# Tracing a nanobody's interface with a DUF6471 protein

The target was a DUF6471 domain-containing protein from Gammaproteobacteria.

Target sequence: MNPDQNIKNRHSLSPYKLAITRYIRSSLALKGMKYEDLSMALDKKGICMTPENLRSKTHKGMFSADLFAVIVDVLELEDTALQEILKQVKNV

Starting nanobody, numbered sequentially along the chain: QVQLVESGGGLVQAGGSLRLSCAASRSISDDYVVGWYRQAPGKQRELVADIFGEDSTNYADSVKGRFTIARDNAKNTAYLQMNSLKPEDTAVYYCNADLDDDTGDNLWGQGTQVTVSS

The predicted pose of the binder on its target:
């Protein structure tokens, strides 16, 4: 992939990453959870991630698909997450 | 001692405007989400608007087109401009943010009352 395609892809994907960041962050806020709490919930599923790593991934909107799915699962957002994220992208 | 302080609330007639400010005691990074939430009596706290970076914003359907969120990172401050206020906007408004220094994530202010009279 040449450098111009990388820049174009980052630009095209940016609204989706930003929507993911905002959605996960607002979900944590409304549930009264800090990143330490999310880290503990993931640990109960056998997933070892530090609060610092989770903070960085959330702020960048850069989750692997499997990690994102588990986060949605532990936050009990499976019925709304994808629809709300895509709604936010469309409302820009 | 890390704090968020909301200000700018008050009593206003329907159709009026208010500008809320959320001042952080330490830096708010461009990489962090700052959000405004509100809670009316007897209701659950709800997201009103949030912002990531300088211009990546989202608004609740009930306020879209009337409210504008902005941030000024040089002043460690986020703003909520509320226009065309309605009685249903009456609530305590809270700011929520993470701060840069790793000692403060998911921080809430104490809230500022907004009352919109009909």
């Amino acid at each position: 992939m040449n450098p111009d395609q990388n820049i174009k892809n980052r630009h095209s994907l940016s609204p989706y990453k930003l929507a993911i960041t905002r959605y996960i962050r607002s979900s944590l806020a409304l549930k009264g959870m800090k990143y330490e709490d999310l880290s503990m919930a993931l640990d109960k599923k056998g997933i070892c991630m530090t609060p610092e790593n989770l903070r960085s991934k959330t702020h960048k909107g850069m989750f692997s698909a499997d990690l994102f799915a588990v986060i949605v699962d532990v936050l009990e957002l499976e019925d709304t997450a994808l629809q709300e994220i895509l709604k936010q992208v469309k409302n820009v | 001692q890390v704090q968020l302080v909301e200000s700018g609330g008050g009593l206003v007639q329907a159709g009026g405007s208010l500008r809320l400010s959320c001042a952080a005691s330490r830096s708010i990074s461009d990489d962090y989400v700052v959000g405004w939430y509100r809670q009316a009596p007897g209701k659950q706290r709800e997201l009103v608007a949030d912002i990531f970076g300088e211009d990546s914003t989202n608004y609740a359907d009930s306020v879209k087109g009337r409210f504008t969120i902005a941030r000024d990172n040089a002043k460690n401050t986020a703003y909520l401009q509320m226009n065309s206020l309605k009685p249903e906007d009456t609530a305590v408004y809270y700011c929520n943010a993470d701060l840069d220094d790793d000692t403060g994530d998911n921080l809430w202010g104490q809230g500022t009352q907004v009352t919109v009279s009909s």

All structures and binding effects described here were computed, not measured.

## Trial 1: Asn58→Leu

The binder's Asn58, in CDR2, lay against target Arg22 and Gln88. Relative to the starting sequence, Asn58→Leu did not appreciably alter the predicted association and was not kept. Leucine touched the same two residues, suggesting that this contact did not need a polar side chain.

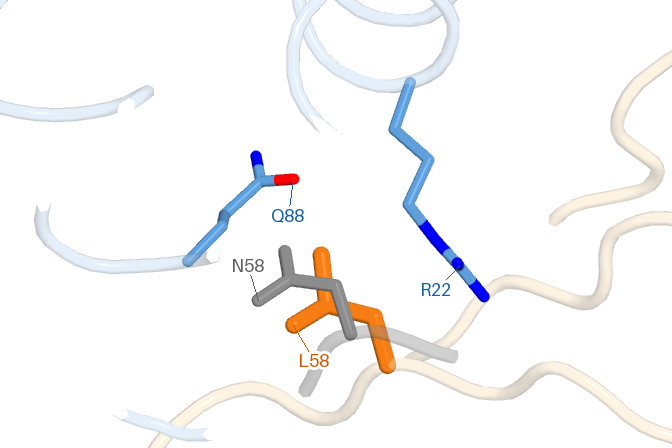
Asn58→Leu beside target Arg22 and Gln88, with the old side chain gray, the new one orange and target residues blue. In every panel, a dashed line is a polar contact in that particular model; only those that persist from model to model count as bonds in the text.

## Trial 2: Asp50→Asn

Binder Asp50, in CDR2, formed a salt bridge with target Arg22. With Asp50→Asn engineered in, the nanobody was predicted to be a far looser partner. No reliable binding arrangement emerged. Asparagine has nearly the shape of aspartate, so the missing negative charge was the likely cause.

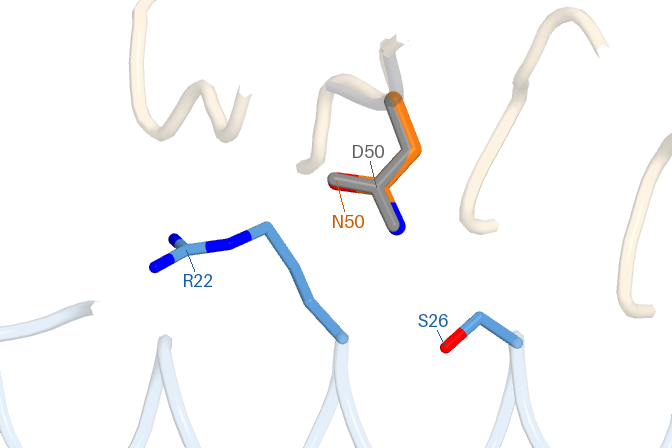
Asp50→Asn laid onto the parent's pose, near target Arg22 and Ser26.

## Trial 3: Phe52→Gln, Asn58→Leu, Asn106→Tyr

In the binder's CDR2, Phe52 rested on target Leu18 and Thr21, and Asn58 on Arg22 and Gln88. In CDR3, Asn106 touched target Lys34 and hydrogen-bonded to the Met33 backbone. Modeled together, the three changes appeared to enhance binding, and this variant became the parent sequence for further changes.

Gln52 hydrogen-bonded to the backbone of target His59. Tyr106 spread across target Arg25, Leu28, Met33 and Lys34, bonding to the Leu28 and Met33 backbones. The ring's broader coverage plausibly helped, although its effect was not isolated.

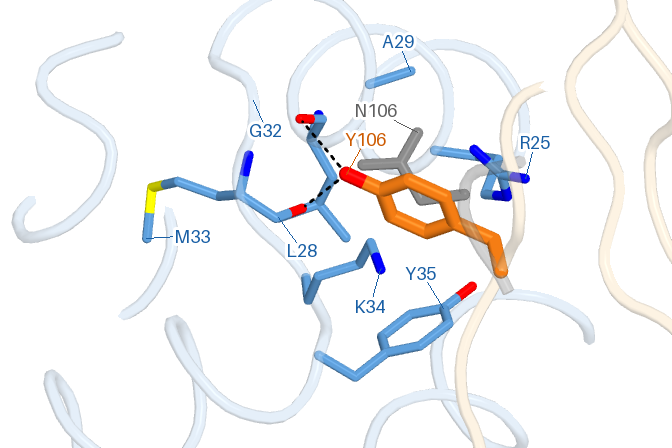
Asn106→Tyr among target Arg25, Leu28, Met33 and Lys34.

## Trial 4: Asp98→Trp

Binder Asp98, in CDR3, made salt bridges to target Arg25 and Arg55 and hydrogen bonds to Tyr35 and His59. When Asp98→Trp was modeled, the complex was destabilized. Tryptophan lay against target Arg25, Leu28 and Tyr35, while binder Asp31 and Tyr32 lost contacts with target His59. The new packing apparently could not replace the polar network.

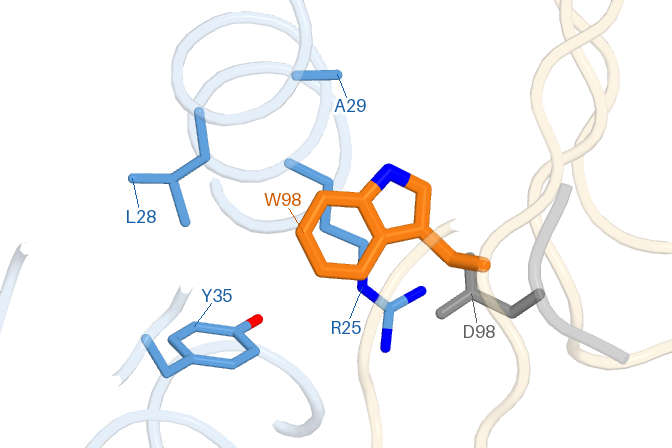
Asp98→Trp near target Arg25, Leu28 and Tyr35, with the parent laid onto the new pose.

## Trial 5: Gln52→Leu, Ser56→Phe, Tyr106→Thr

Binder Gln52 and Ser56 hydrogen-bonded to target His59 and Arg22, respectively, while Tyr106 covered the target patch around Leu28 and Met33. Once all three were replaced, the predicted interaction was severely undermined. The binder could not be placed reliably. Losing the tyrosine ring and several hydrogen-bonding groups may each have contributed.

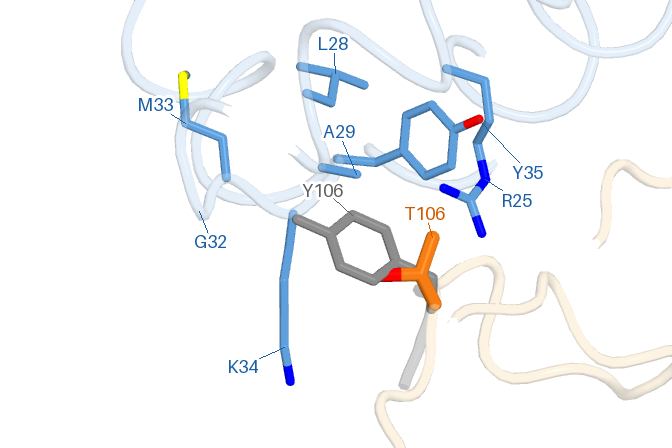
Tyr106→Thr with target Arg25, Leu28, Met33 and Lys34.

## Trial 6: Asp31→Ser, Asp101→Asn, Asp105→Glu

The backbone of binder Asp31, in CDR1, bonded to target His59. In CDR3, Asp101 formed a salt bridge with target Arg55, and Asp105 lay on target Lys34 and Tyr35, bonding to the Tyr35 and Glu36 backbones. The combination was predicted to be beneficial for binding and became the parent sequence.

Ser31 and Glu105 kept those contacts, while Asn101 only grazed target Arg55, which now bonded to the backbone of binder Gly104. The contacts did not readily explain the gain: a salt bridge disappeared, and Glu105 sat near the like-charged target Glu36.

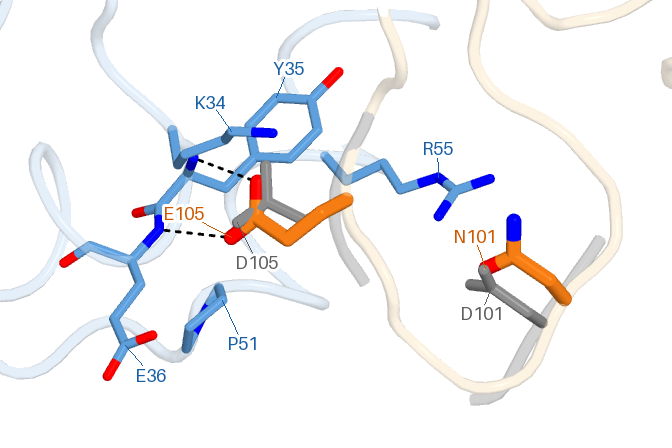
Asp105→Glu and Asp101→Asn near target Lys34, Tyr35, Glu36 and Arg55.

## Trial 7: Asp98→Glu

Binder Asp98 still linked target Arg25, Tyr35, Arg55 and His59. Relative to the parent sequence, Asp98→Glu greatly weakened the computed association. Glutamate retained both salt bridges and the His59 hydrogen bond but lost the Tyr35 bond and the close packing. Charge alone seemed insufficient, with one extra methylene probably spoiling the fit.

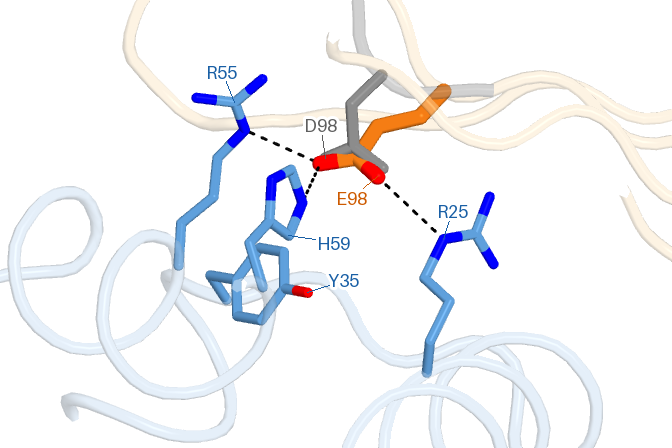
Asp98→Glu among target Arg25, Tyr35, Arg55 and His59.

## Trial 8: Ser56→Asn

Binder Ser56, in CDR2, touched target Leu18 and hydrogen-bonded to Arg22. With Ser56→Asn built in, the nanobody was predicted to be an essentially unchanged partner, and serine stayed. Asparagine kept only the Leu18 contact, suggesting that the hydrogen bonds from this position contributed little.

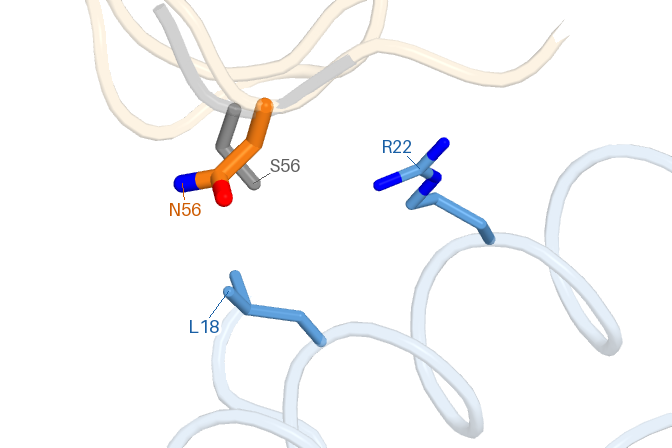
Ser56→Asn beside target Leu18 and Arg22.

## Trial 9: Asp98→Ile

This change put a branched hydrocarbon where binder Asp98 had paired with target Arg25 and Arg55. In the model, it appeared to impair binding severely. No dependable complex resulted, probably because isoleucine could neither balance the arginines' charge nor accept hydrogen bonds through its side chain.

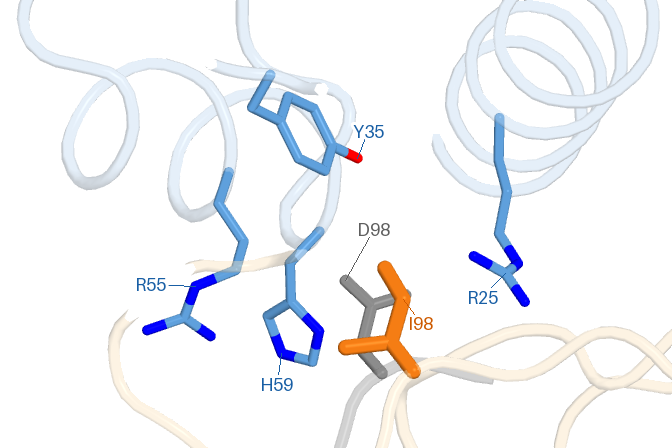
Asp98→Ile with target Arg25, Tyr35, Arg55 and His59.

## Trial 10: Gln52→Asp, Asn96→Ile, Leu99→Glu

Binder Gln52 bonded to the backbone of target His59. In CDR3, Asn96 bonded to target Arg25, and the Leu99 backbone to target Arg55. When the three changes were modeled, the complex was strongly destabilized, and its geometry became uncertain. Aspartate cannot donate a hydrogen bond as glutamine does, and isoleucine offers arginine no polar partner, so either loss could have mattered.

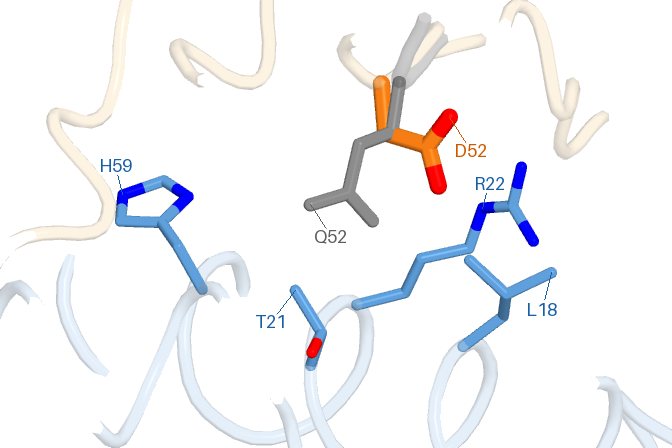
Gln52→Asp laid onto the parent's pose, near target Leu18, Thr21, Arg22 and His59.

## Trial 11: Ser56→Gly

This change removed the side chain of binder Ser56, which contacted target Leu18 and Arg22. Once it was made, the predicted interaction was roughly preserved, and the parent sequence was retained. Glycine scarcely reached Leu18, again implying that serine's contacts were dispensable.

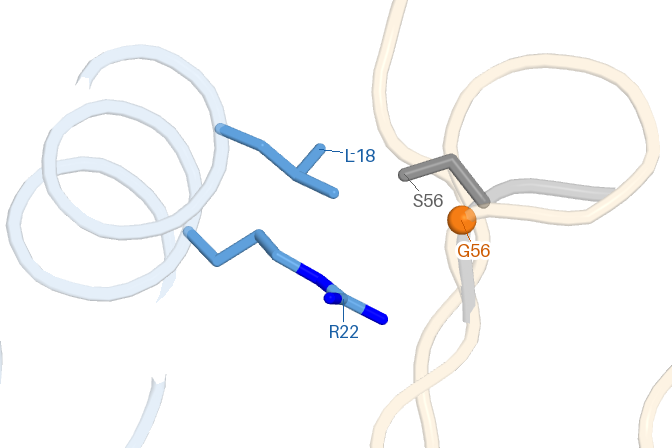
Ser56→Gly beside target Leu18 and Arg22.

## Trial 12: Asp98→Pro, Glu105→Gly, Tyr106→Lys

In the binder's CDR3, Asp98 engaged target Arg25 and Arg55, while Glu105 and Tyr106 covered target Lys34 and Tyr35 and bonded to nearby backbone. Replacing all three was predicted to be highly detrimental. No convincing placement was found. The changes removed several likely anchors at once, and lysine may also have been repelled by target Arg25 and Lys34.

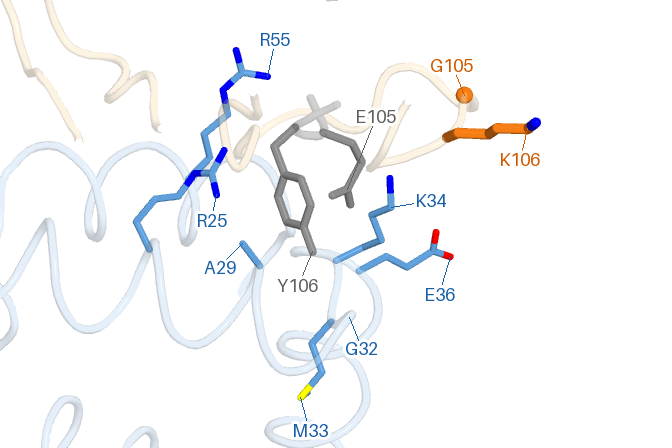
Tyr106→Lys and Glu105→Gly laid onto the parent's pose, near target Arg25, Met33, Lys34 and Glu36.

## Trial 13: Val33→Ala, Ser56→Gly, Leu58→Asn

Binder Val33, in CDR1, sat against target Arg25 and His59, while Ser56 and Leu58 both contacted target Arg22. Relative to the parent sequence, the changes sharply weakened the predicted association, leaving no trustworthy structure. Glycine at 56 and asparagine at 58 had each been tolerated earlier, so suspicion fell on the lost valine packing, although Val33→Ala was not tested alone.

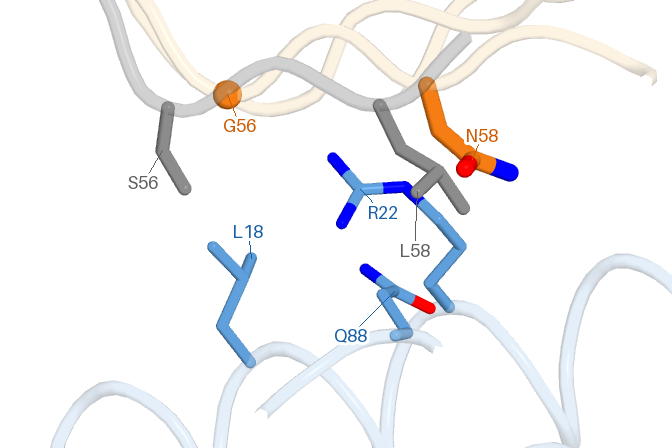
Ser56→Gly and Leu58→Asn with target Leu18, Arg22 and Gln88.

## Trial 14: Asp98→Leu

Leucine replaced binder Asp98 amid target Arg25, Tyr35, Arg55 and His59. With this change engineered in, the nanobody was expected to be a much looser partner. Its position on the target was unresolved. Leucine branches at the same carbon as aspartate, so a similar shape without the charge seemed insufficient too.

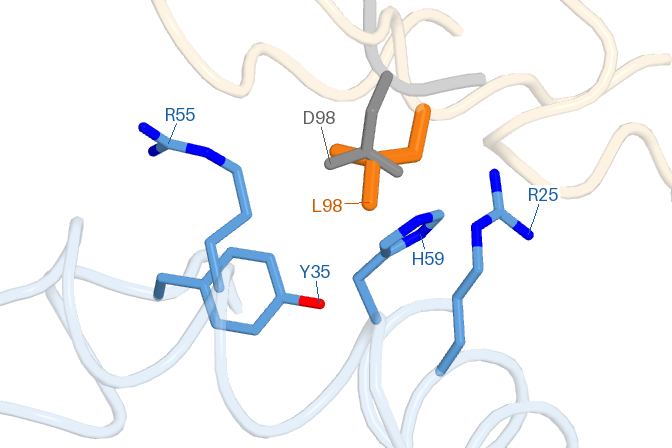
Asp98→Leu among target Arg25, Tyr35, Arg55 and His59.

## Trial 15: Ala97→Arg, Leu99→Phe, Asn101→Gly

In the binder's CDR3, Ala97 and Asn101 only brushed target Arg25 and Arg55, respectively, and the Leu99 backbone bonded to Arg55. Modeled together, the changes appeared to impair binding greatly. No contacts could be assigned reliably. An arginine near target Arg25 might have caused repulsion, or the substitutions might have reshaped the loop.

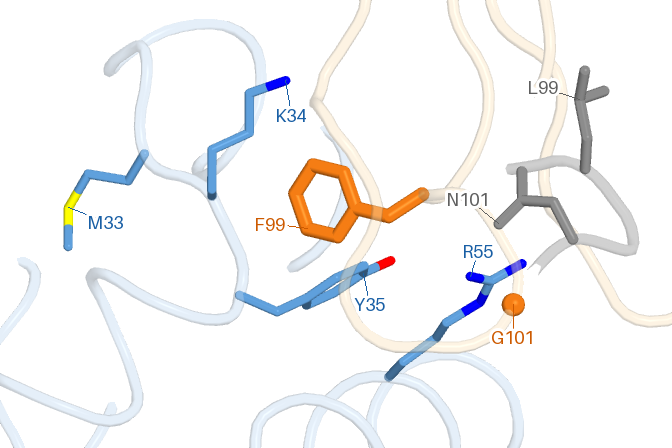
Leu99→Phe and Asn101→Gly laid onto the parent's pose, near target Lys34, Tyr35 and Arg55.

## Trial 16: Leu58→Met, Asp98→Ser, Glu105→Asp

Binder Leu58 touched target Arg22 and Gln88, Asp98 bridged target Arg25 and Arg55, and Glu105 bonded to the backbones of target Tyr35 and Glu36. When these changes were modeled, the complex was greatly destabilized.

Met58 kept leucine's contacts, but Ser98 made just a hydrogen bond to target Arg25, and Asp105 lost the Glu36 bond and its packing on Tyr35. Given the other results at position 98, the missing aspartate was the likeliest contributor, though it was not isolated here.

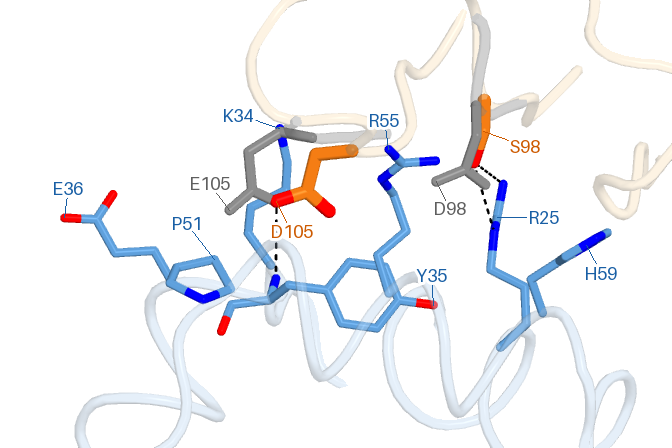
Glu105→Asp and Asp98→Ser with target Arg25, Tyr35, Glu36, Arg55 and His59.

## Trial 17: Tyr32→Pro, Gln52→Arg, Glu105→Val

Binder Tyr32, in CDR1, lay against target Arg55 and His59, while Gln52 and Glu105 hydrogen-bonded to the target's backbone. Once these changes were made, the computed interaction was badly undermined, with no credible binding arrangement. Proline may have distorted CDR1, arginine added charge near a basic surface, and valine could not reproduce glutamate's bonds, but their effects could not be separated.

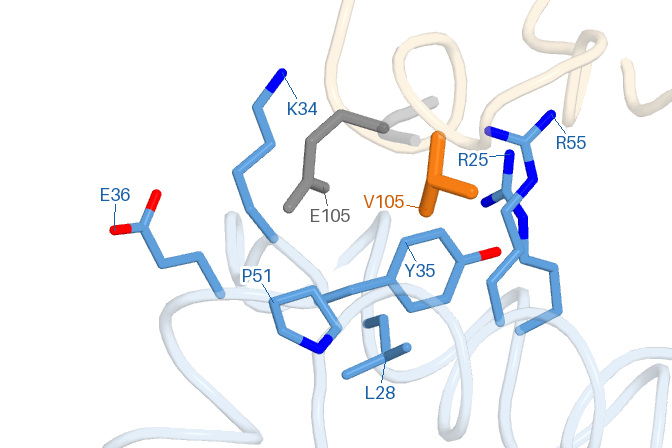
Glu105→Val laid onto the parent's pose, near target Lys34, Tyr35 and Glu36.

## Trial 18: Ser56→Tyr

Binder Ser56 lay beside target Leu18 and hydrogen-bonded to Arg22. Ser56→Tyr was predicted to be beneficial for binding, and the variant became the parent sequence. Tyrosine rested on Leu18 without the Arg22 bonds. Since asparagine and glycine had been neutral, the ring may have covered this hydrophobic helix residue more fully, although no new contact partner appeared.

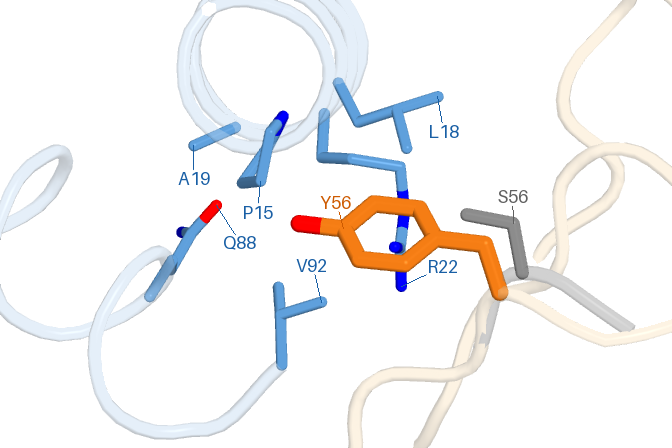
Ser56→Tyr near target Pro15, Leu18, Ala19 and Arg22.

## Trial 19: Gln52→Phe, Asn101→Asp, Glu105→Asp

These changes restored three starting residues. Binder Gln52 bonded to the backbone of target His59, Asn101 grazed target Arg55, and Glu105 bonded to the backbones of target Tyr35 and Glu36. Relative to the parent sequence, the changes weakened the predicted association and were not kept.

Phe52 touched target Leu18, Thr21 and His59 without the hydrogen bond, Asp101 regained no salt bridge, and Asp105 no longer bonded to target Glu36. Binder Asp98 also lost its His59 bond. Together, these losses probably outweighed the added packing.

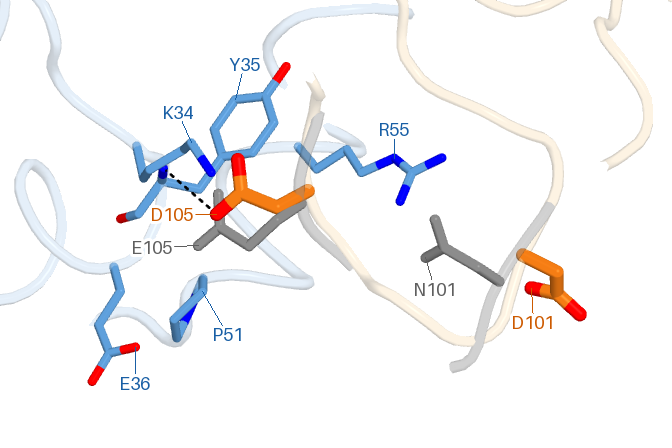
Glu105→Asp and Asn101→Asp near target Lys34, Tyr35, Glu36 and Arg55.

## The final design and what the target wants

The best design came from trial 18 and carried Asp31→Ser, Phe52→Gln, Ser56→Tyr, Asn58→Leu, Asp101→Asn, Asp105→Glu and Asn106→Tyr. It was predicted to bind far better than the starting nanobody, with a confidently modeled interface.

Final sequence: QVQLVESGGGLVQAGGSLRLSCAASRSISDSYVVGWYRQAPGKQRELVADIQGEDYTLYADSVKGRFTIARDNAKNTAYLQMNSLKPEDTAVYYCNADLDNDTGEYLWGQGTQVTVSS

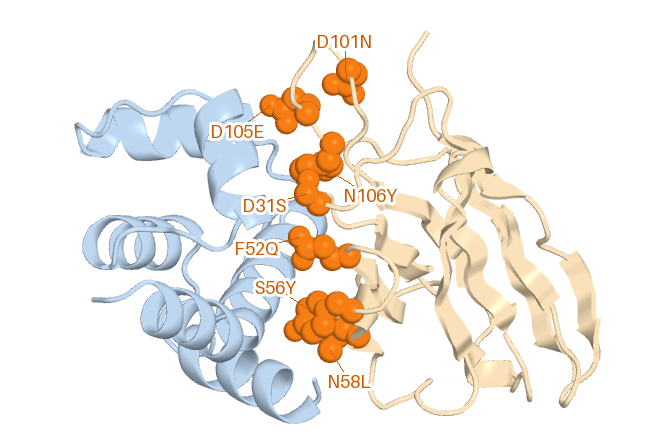
The final complex, with the target pale blue, the binder pale orange and the changed side chains as orange spheres.

Above all, the predictions favored precisely placed carboxylates facing the target's arginines: binder Asp50 against Arg22, and Asp98 between Arg25 and Arg55. Every replacement tried at either position was unfavorable, even glutamate at 98.

Around these anchors, they favored aromatic side chains, with binder Tyr56 on target Leu18 and Tyr106 on the patch around target Leu28 and Met33. They also favored polar side chains long enough to reach the target's backbone, as in Gln52 and Glu105. Of these four, only Tyr56 showed its benefit in isolation. Position 58 accepted asparagine or leucine. Binder Tyr32 and Val33 supported the interface at target His59, and framework Tyr37 and Trp108, never varied, lay on target Ala29.

The predictions argued against neutralizing either anchoring aspartate, putting a longer or hydrophobic side chain at 98, or stripping several loop contacts at once.